# A Minibinder Against a Bis(5'-Nucleosyl)-Tetraphosphatase

The target was the symmetrical bis(5'-nucleosyl)-tetraphosphatase of Eubacteriales, or possibly one domain of it. Its largely helical site combined a patch of tryptophans and leucines with a charged, polar border.

Target sequence: MNVKEARELAQKSMSKNRFQHTLGVVEMARKLAGLNAIELEKTLLAAYLHDLAKEVPLERQVELAREWGLLKYPEDETAPYVLHGPLAAYWLEKEKGLSPEIGAAIAHHTLGVPGMSRLEMLIYSADLVEPNRDFPEVDKLREALYDDLEKGTLACMEHTLNYLKQTKQIIHPLTLITYEDLKRRI

Starting binder, 69 residues: MKVTLERFIADADKVTPPEAKAEYEKFKAWLLKDRPGASSEEVFELMMLYKALVYNATGESSDSLNDFF

Here is the predicted structure of the unmutated complex.
């Protein structure tokens, strides 16, 4: 699958508003890839494809994730906003021959994973700070990412953890593990 | 069913809400009654297309802000 095919698949697989977000992630990911000498094709493929499953009905996401053996934590069923990455990665690898490296960046873009690659950090962060985001802290997070991808990603993860705490949402244990792992490595 | 959904999504600006709802009901009926033999991978692909159709036809957004964080 090339970048043009990925763009076309993303555009037909989501609402216009979701695709506008996807274009924003592509724009931010392109900038971060250039600043960090990360391969552009892999970056654009992951960015275009990261949200393919976002608009699949939530109950169906859980059923498919169970069938495909993607449920790893009890929280995967109680905070199912985290399954669209793993679902898309599984389907893209199996049905479209997507490389596991690109699939990993898609699969881990909402929760992270211990030992995140630079591509995984890039996609995680671009999703949070893409140009259409307008929350108060977003410009500060963008500047941190432009300065240092790893430190900026840590700041992005800290922002998400604080948001989940303030809104009394479930904090998935994998995000906590990833945050502590990245914090130790910097 | 896939070809029908793809056509409606490609022409979403020309699709009225009643037309989009009619296609939604056909997909729902297929999913619940007529899909024996479809692989879970095919069901997943159709679910991606189905949700895009509903959002484009109703003006609803997937931008539930809580789903981004």

Initially, the binder's third helix laid Phe44 against target Leu64, Trp68 and Trp91, and Met48 against Ser13, Leu52 and Trp91. Binder Glu41 paired with target Lys94, while the loop after the helix reached target Arg18 and Glu55.

Every structure and outcome here came from computation, and none from an assay. A script chose the mutations, building each variant on the incumbent, the best design so far. All mutations were in the binder.

## The two ends of the central helix

Proline in place of Ser62, with aspartate in place of Asn66, was predicted to be neutral for binding, and the starting design stayed. Proline still lay against target Glu55 but, having neither hydroxyl nor backbone NH, gave up the serine's hydrogen bonds to Glu55 and Arg18. Asp66 found no lasting partner. Gains elsewhere, including a hydrogen bond from binder Glu41 to target Tyr90, may have compensated.

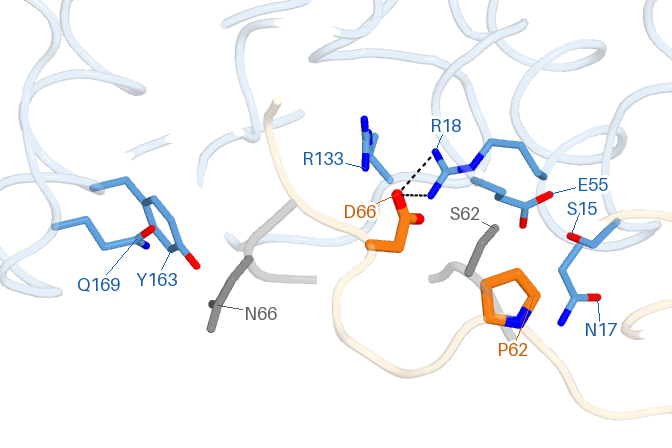
Proline for Ser62 and aspartate for Asn66, with old side chains gray, new ones orange, and target residues, including Arg18, Glu55 and Tyr163, blue. Throughout, dashed lines are the polar contacts of just the one model drawn; a bond that most other predictions lack is treated as absent in the text.

Valine in place of Ser40, tryptophan in place of Tyr50, leucine in place of Asp63 and phenylalanine in place of Asn66 made the binder worse at holding the target, according to the prediction, and were dropped. Valine could not have reproduced the hydrogen bond from the Ser40 side chain to target Trp68, but the complex was too uncertain to locate the damage.

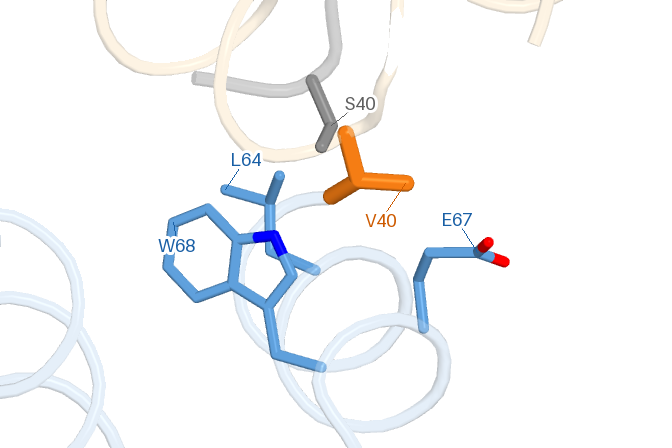
Valine in place of Ser40, with target Leu64, Glu67 and Trp68.

## The supporting helices and the amino terminus

With lysine in place of Ala29, predicted affinity was higher, and this variant became the incumbent. Neither residue at this second-helix position engaged the target. Binder Glu41 gained a hydrogen bond to target Tyr90, and binder Ser61 ceased to rest on target Asn17, but these shifts offered no clear explanation.

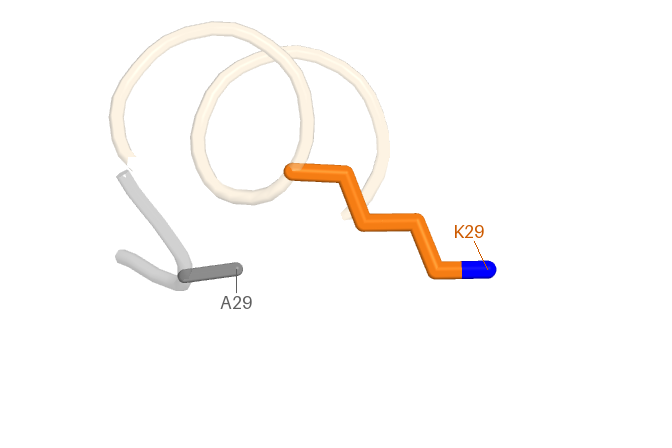
Lysine in place of Ala29, with the old binder laid onto the new pose and no target residue nearby.

Glutamate in place of Met1 was predicted to be strongly detrimental and was rejected. Both residues merely grazed target Glu63. Repulsion between carboxylates was conceivable, but so faint a contact did not account for the size of the loss.

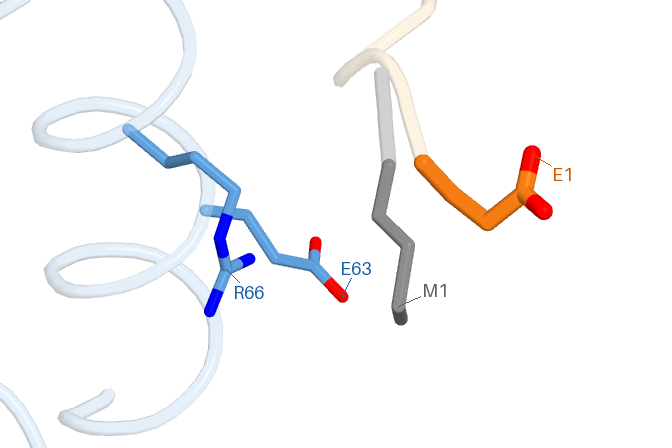
Glutamate in place of Met1, with target Glu63 and Arg66.

Phenylalanine in place of Asp11 left the binder far worse at holding the target in the prediction, and was discarded. From the first helix, the aspartate had formed a salt bridge with target Arg60; after the mutation, the binder could not be placed reliably. This lone change suggested that the charge pair mattered, although the ring's bulk may also have interfered.

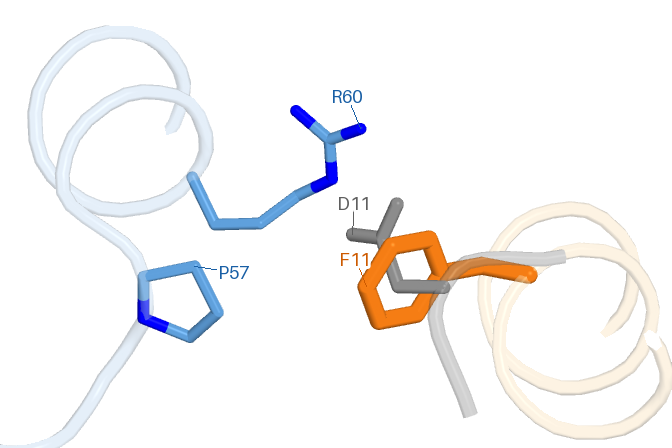
Phenylalanine in place of Asp11, with target Pro57 and Arg60.

## The charged border

Leucine in place of Lys51, with aspartate in place of Asn66, gave higher computed affinity, and both were carried forward. The lysine had only brushed target Glu55, whereas leucine settled against it, and binder Glu41 gained a hydrogen bond to target Trp68. Position 66 made no stable contact before or after. Closer packing at 51 was a plausible cause, though neither mutation was tested alone.

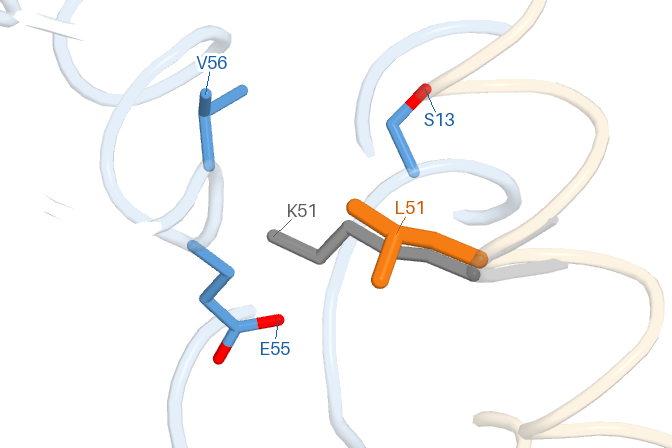
Leucine in place of Lys51, with target Ser13, Glu55 and Val56.

Glycine in place of Arg7, with isoleucine in place of Ser40, was predicted to be highly detrimental, so the incumbent stood. Glycine lost the arginine's salt bridge to target Glu63. Isoleucine leaned on target Glu67 and Trp68, to which serine had hydrogen-bonded, and binder Glu41 parted from target Tyr90. Nonpolar contact apparently could not repay these polar losses.

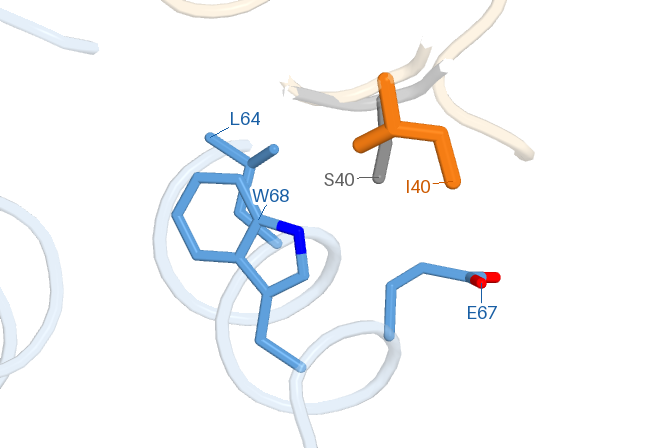
Isoleucine in place of Ser40, with target Leu64, Glu67 and Trp68.

Tyrosine in place of Arg7, with asparagine in place of Ser64, weakened the modelled hold on the target and was not kept. Tyrosine relieved the meeting of like charges at target Arg60 and lay against that residue, but offered Glu63 a hydrogen bond instead of a salt bridge. Position 64 remained unengaged. The binder's tail gained contacts, while its Glu41 lost the hydrogen bond to target Trp68. The result again fitted a role for the charge pair at position 7.

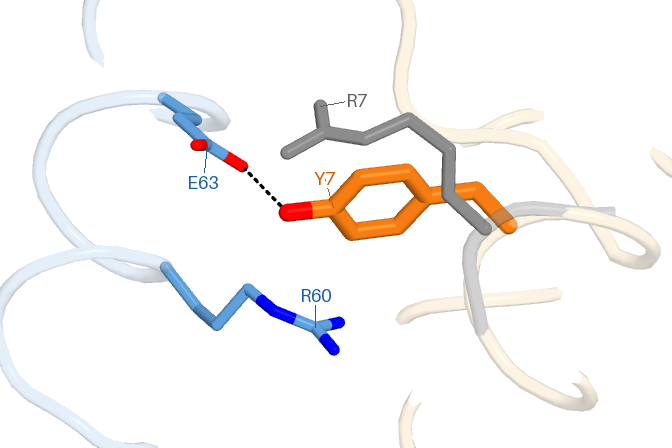
Tyrosine in place of Arg7, with target Arg60 and Glu63.

For glutamate in place of Arg7, aspartate in place of Glu41, arginine in place of Ser61 and alanine in place of Phe69, predicted affinity was far lower, and the incumbent remained. No dependable structure emerged. Positions 61 and 69 had lacked stable contacts, so suspicion fell on the charge reversal opposite target Glu63 and the shortening of Glu41, which had reached target Trp68, Tyr90 and Lys94.

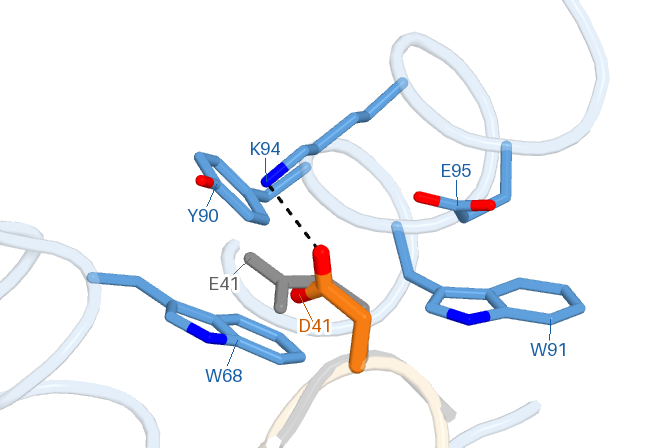
Aspartate in place of Glu41, with target Trp68, Tyr90, Trp91, Lys94 and Glu95.

## The central helix and the aromatic patch

Alanine in place of Leu51, with methionine in place of Leu53, was predicted to be beneficial, and the pair entered the incumbent. Alanine still touched target Glu55, while position 53 stayed out of contact. Binder Phe44 now reached target Leu87, Met47 reached Val56, and Phe69 made a backbone hydrogen bond to Lys54, although Glu41 lost its bond to Trp68. A smaller residue at 51 may have let the helix seat more closely, but the methionine's share was unknown.

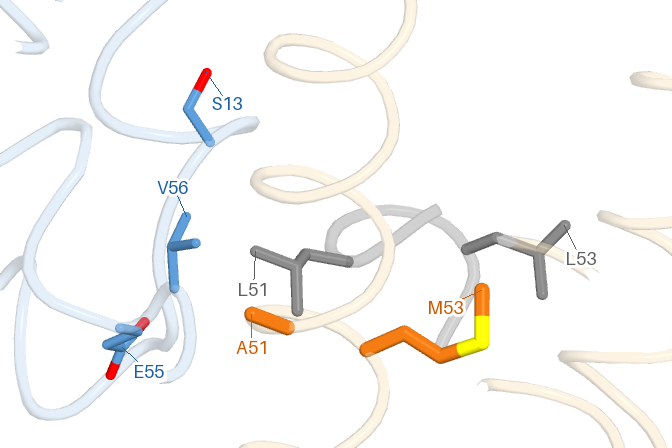
Alanine for Leu51 and methionine for Leu53, with target Ser13, Glu55 and Val56.

Aspartate in place of Glu41, leucine in place of Phe44, glutamine in place of Glu45 and methionine in place of Asp66 made the predicted hold far worse and were rejected. Asp41 kept the salt bridge to target Lys94 but fell short of Trp68 and Tyr90. Leu44 met target Val56 but missed Ala53 and Leu87, and Gln45 stayed on Trp91. Met66 traded a salt bridge, by then present with target Lys54, for contact with Tyr81 and Gln169. The smaller side chains at 41 and 44 probably covered the aromatic patch less well.

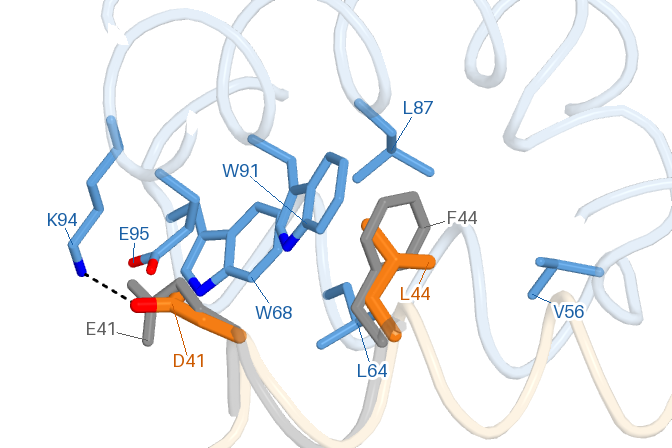
Aspartate for Glu41 and leucine for Phe44, with target residues including Trp68, Leu87, Trp91 and Lys94.

With threonine in place of Ser39, computed affinity was similar and the incumbent was retained. Neither residue, in the loop before the central helix, had a regular partner on the target, so the added methyl group presumably had little to act on.

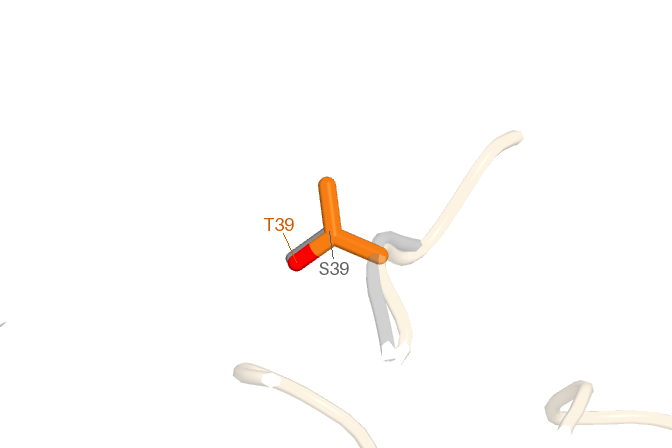
Threonine in place of Ser39, with no target residue close enough to draw.

## The tail and the polar edge

Leucine in place of Ala52, threonine in place of Ser64, isoleucine in place of Phe68 and tyrosine in place of Phe69 were predicted to be severely detrimental and were dropped. Leu52 touched target Lys12 as well as Met14, while binder Leu49 lost Lys12 and Phe44 lost Leu87, as though added bulk had shifted the helix. Ile68 gave up the ring's contacts with target Leu128 and Phe135, and Tyr69 lacked the backbone bond to Lys54. Position 64 stayed free. Helix, tail or both could have been responsible.

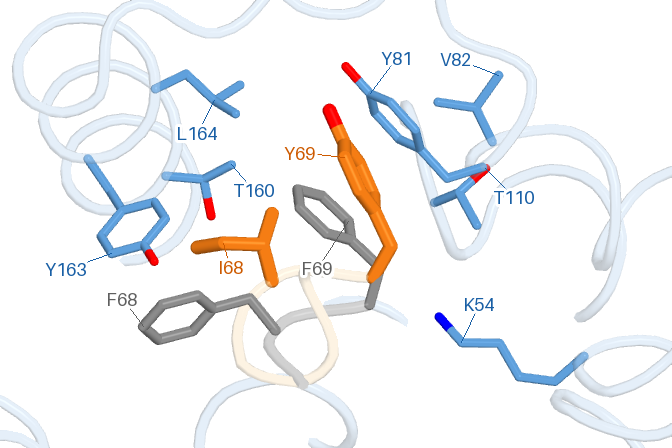
Tyrosine for Phe69 and isoleucine for Phe68, with target residues including Lys54, Tyr81, Thr160 and Tyr163.

According to the prediction, alanine in place of Lys29, lysine in place of both Leu49 and Ala51, and leucine in place of Met53 made the binder far worse at holding the target. The incumbent stood. Lys49 put a positive charge beside target Lys12, where leucine had supplied nonpolar contact, and Lys51 lay on Pro57 instead of Glu55. Binder Asp67 also lost a backbone hydrogen bond to target Arg133. Repulsion was a reasonable suspect, but the other mutations undid changes from earlier favored variants.

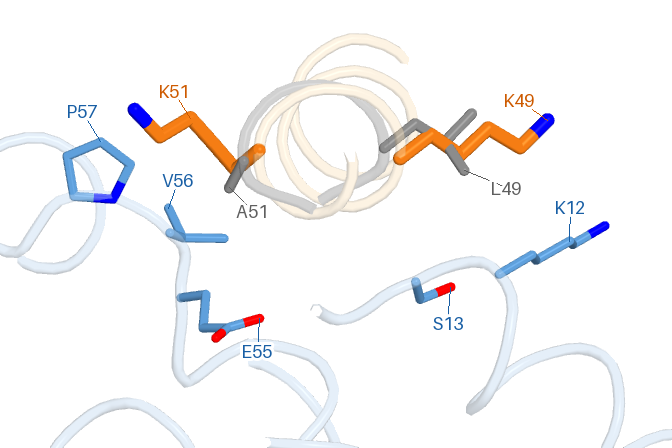
Lysine in place of Ala51 and Leu49, with target residues including Lys12, Glu55 and Pro57.

Glutamate in place of Asp34, with threonine in place of Ser39, gave similar predicted affinity and was not adopted. Both were conservative changes at positions without lasting contacts. Binder Phe68 left target Phe135 and Phe69 lost its bond to target Lys54, suggesting that these tail interactions were dispensable.

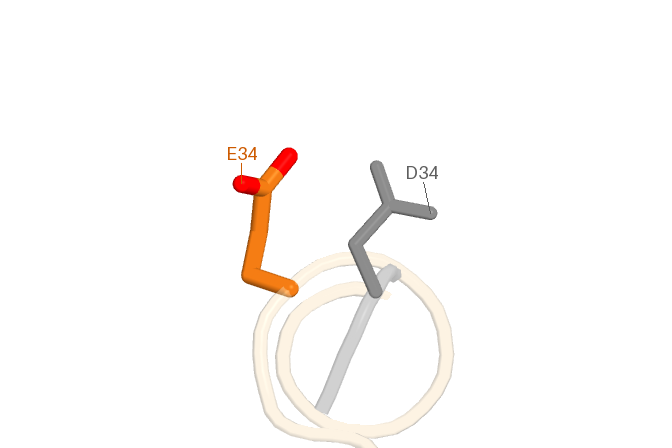
Glutamate in place of Asp34, with no target residue within drawing range.

Alanine in place of Val3, glycine in place of both Ala52 and Glu60, and asparagine in place of Asp67 were predicted to harm binding greatly and were discarded. Ala3 lost the valine's contacts with target Glu63, Leu64 and Glu67. Gly52 only skimmed target Met14, Asn67 let go of Arg133, and position 60 remained marginal. Besides these scattered losses, glycine's flexibility may have loosened the central helix.

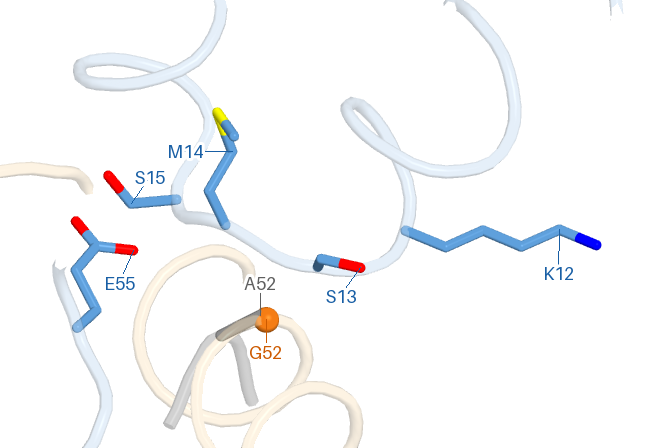
Glycine in place of Ala52, with target Lys12, Ser13, Met14, Ser15 and Glu55.

## Positions outside the contact face

Alanine in place of Lys29, glutamate in place of Asp34, methionine in place of Arg35 and glutamate in place of Leu65 improved the modelled hold, and all were carried forward. None of these positions engaged the target consistently before or after, so the contacts left the gain unexplained. The return to alanine showed that Lys29, once favorable, was not required in this setting.

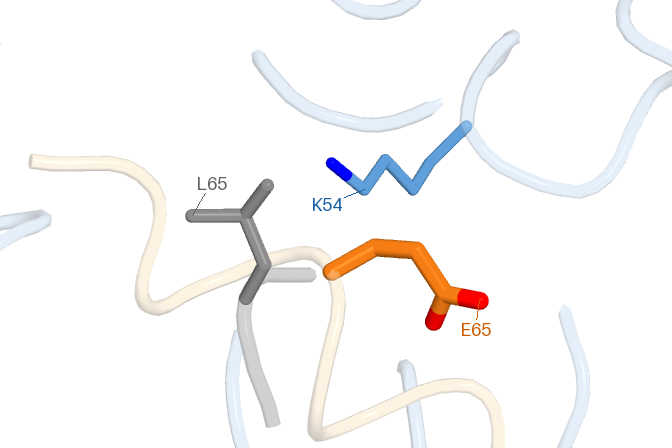
Glutamate in place of Leu65, with target Lys54 and the old binder laid onto the new pose.

With phenylalanine in place of Leu46, expected affinity was similar, and leucine stayed. Although on the central helix, neither side chain made lasting contact with the target, which probably explained the tolerance.

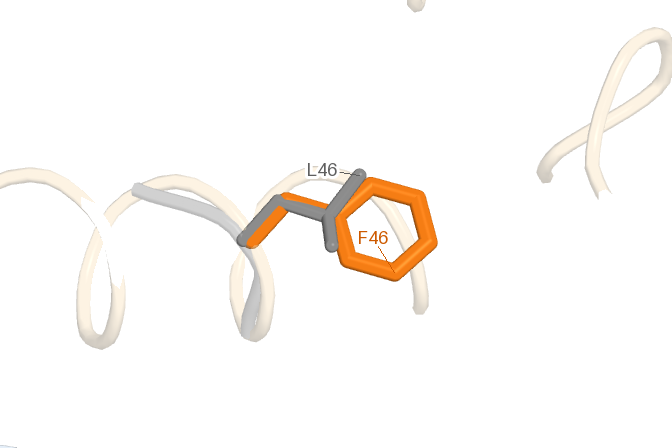
Phenylalanine in place of Leu46, with no target residue near enough to show.

## The interface as a whole

The best design carried Glu34, Met35, Ala51, Met53, Glu65 and Asp66 as its differences from the start. It was predicted to bind far better than the starting design, with a confidently modelled interface.

Final sequence: MKVTLERFIADADKVTPPEAKAEYEKFKAWLLKEMPGASSEEVFELMMLYAAMVYNATGESSDSEDDFF

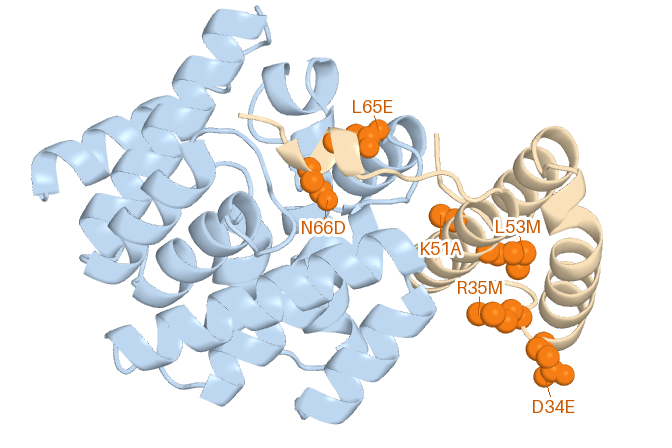
The final complex, with the target pale blue, the binder pale orange and side chains that differ from the start as orange spheres.

The predictions favored a central helix with a large aromatic residue at 44 against target Trp68, Leu87 and Trp91, supported by nonpolar Met47, Met48 and Leu49. They favored a long acidic side chain at 41 for target Tyr90 and Lys94, a small hydroxyl-bearing one at 40 for Glu67 and Trp68, and alanines at 51 and 52 against Glu55 and Met14. Around this core, binder Arg7, Asp11 and Asp67 complemented target Glu63, Arg60 and Arg133, respectively, while Val3 and the aromatic tail added packing.

The computed results argued most directly against an acid at binder position 1 and phenylalanine at 11. Less certainly, because the mutations came in groups, they argued against removing the positive charge at 7, making 40 nonpolar, shrinking 41 or 44, setting a lysine at 49 beside target Lys12, and either enlarging or removing the methyl group at 52.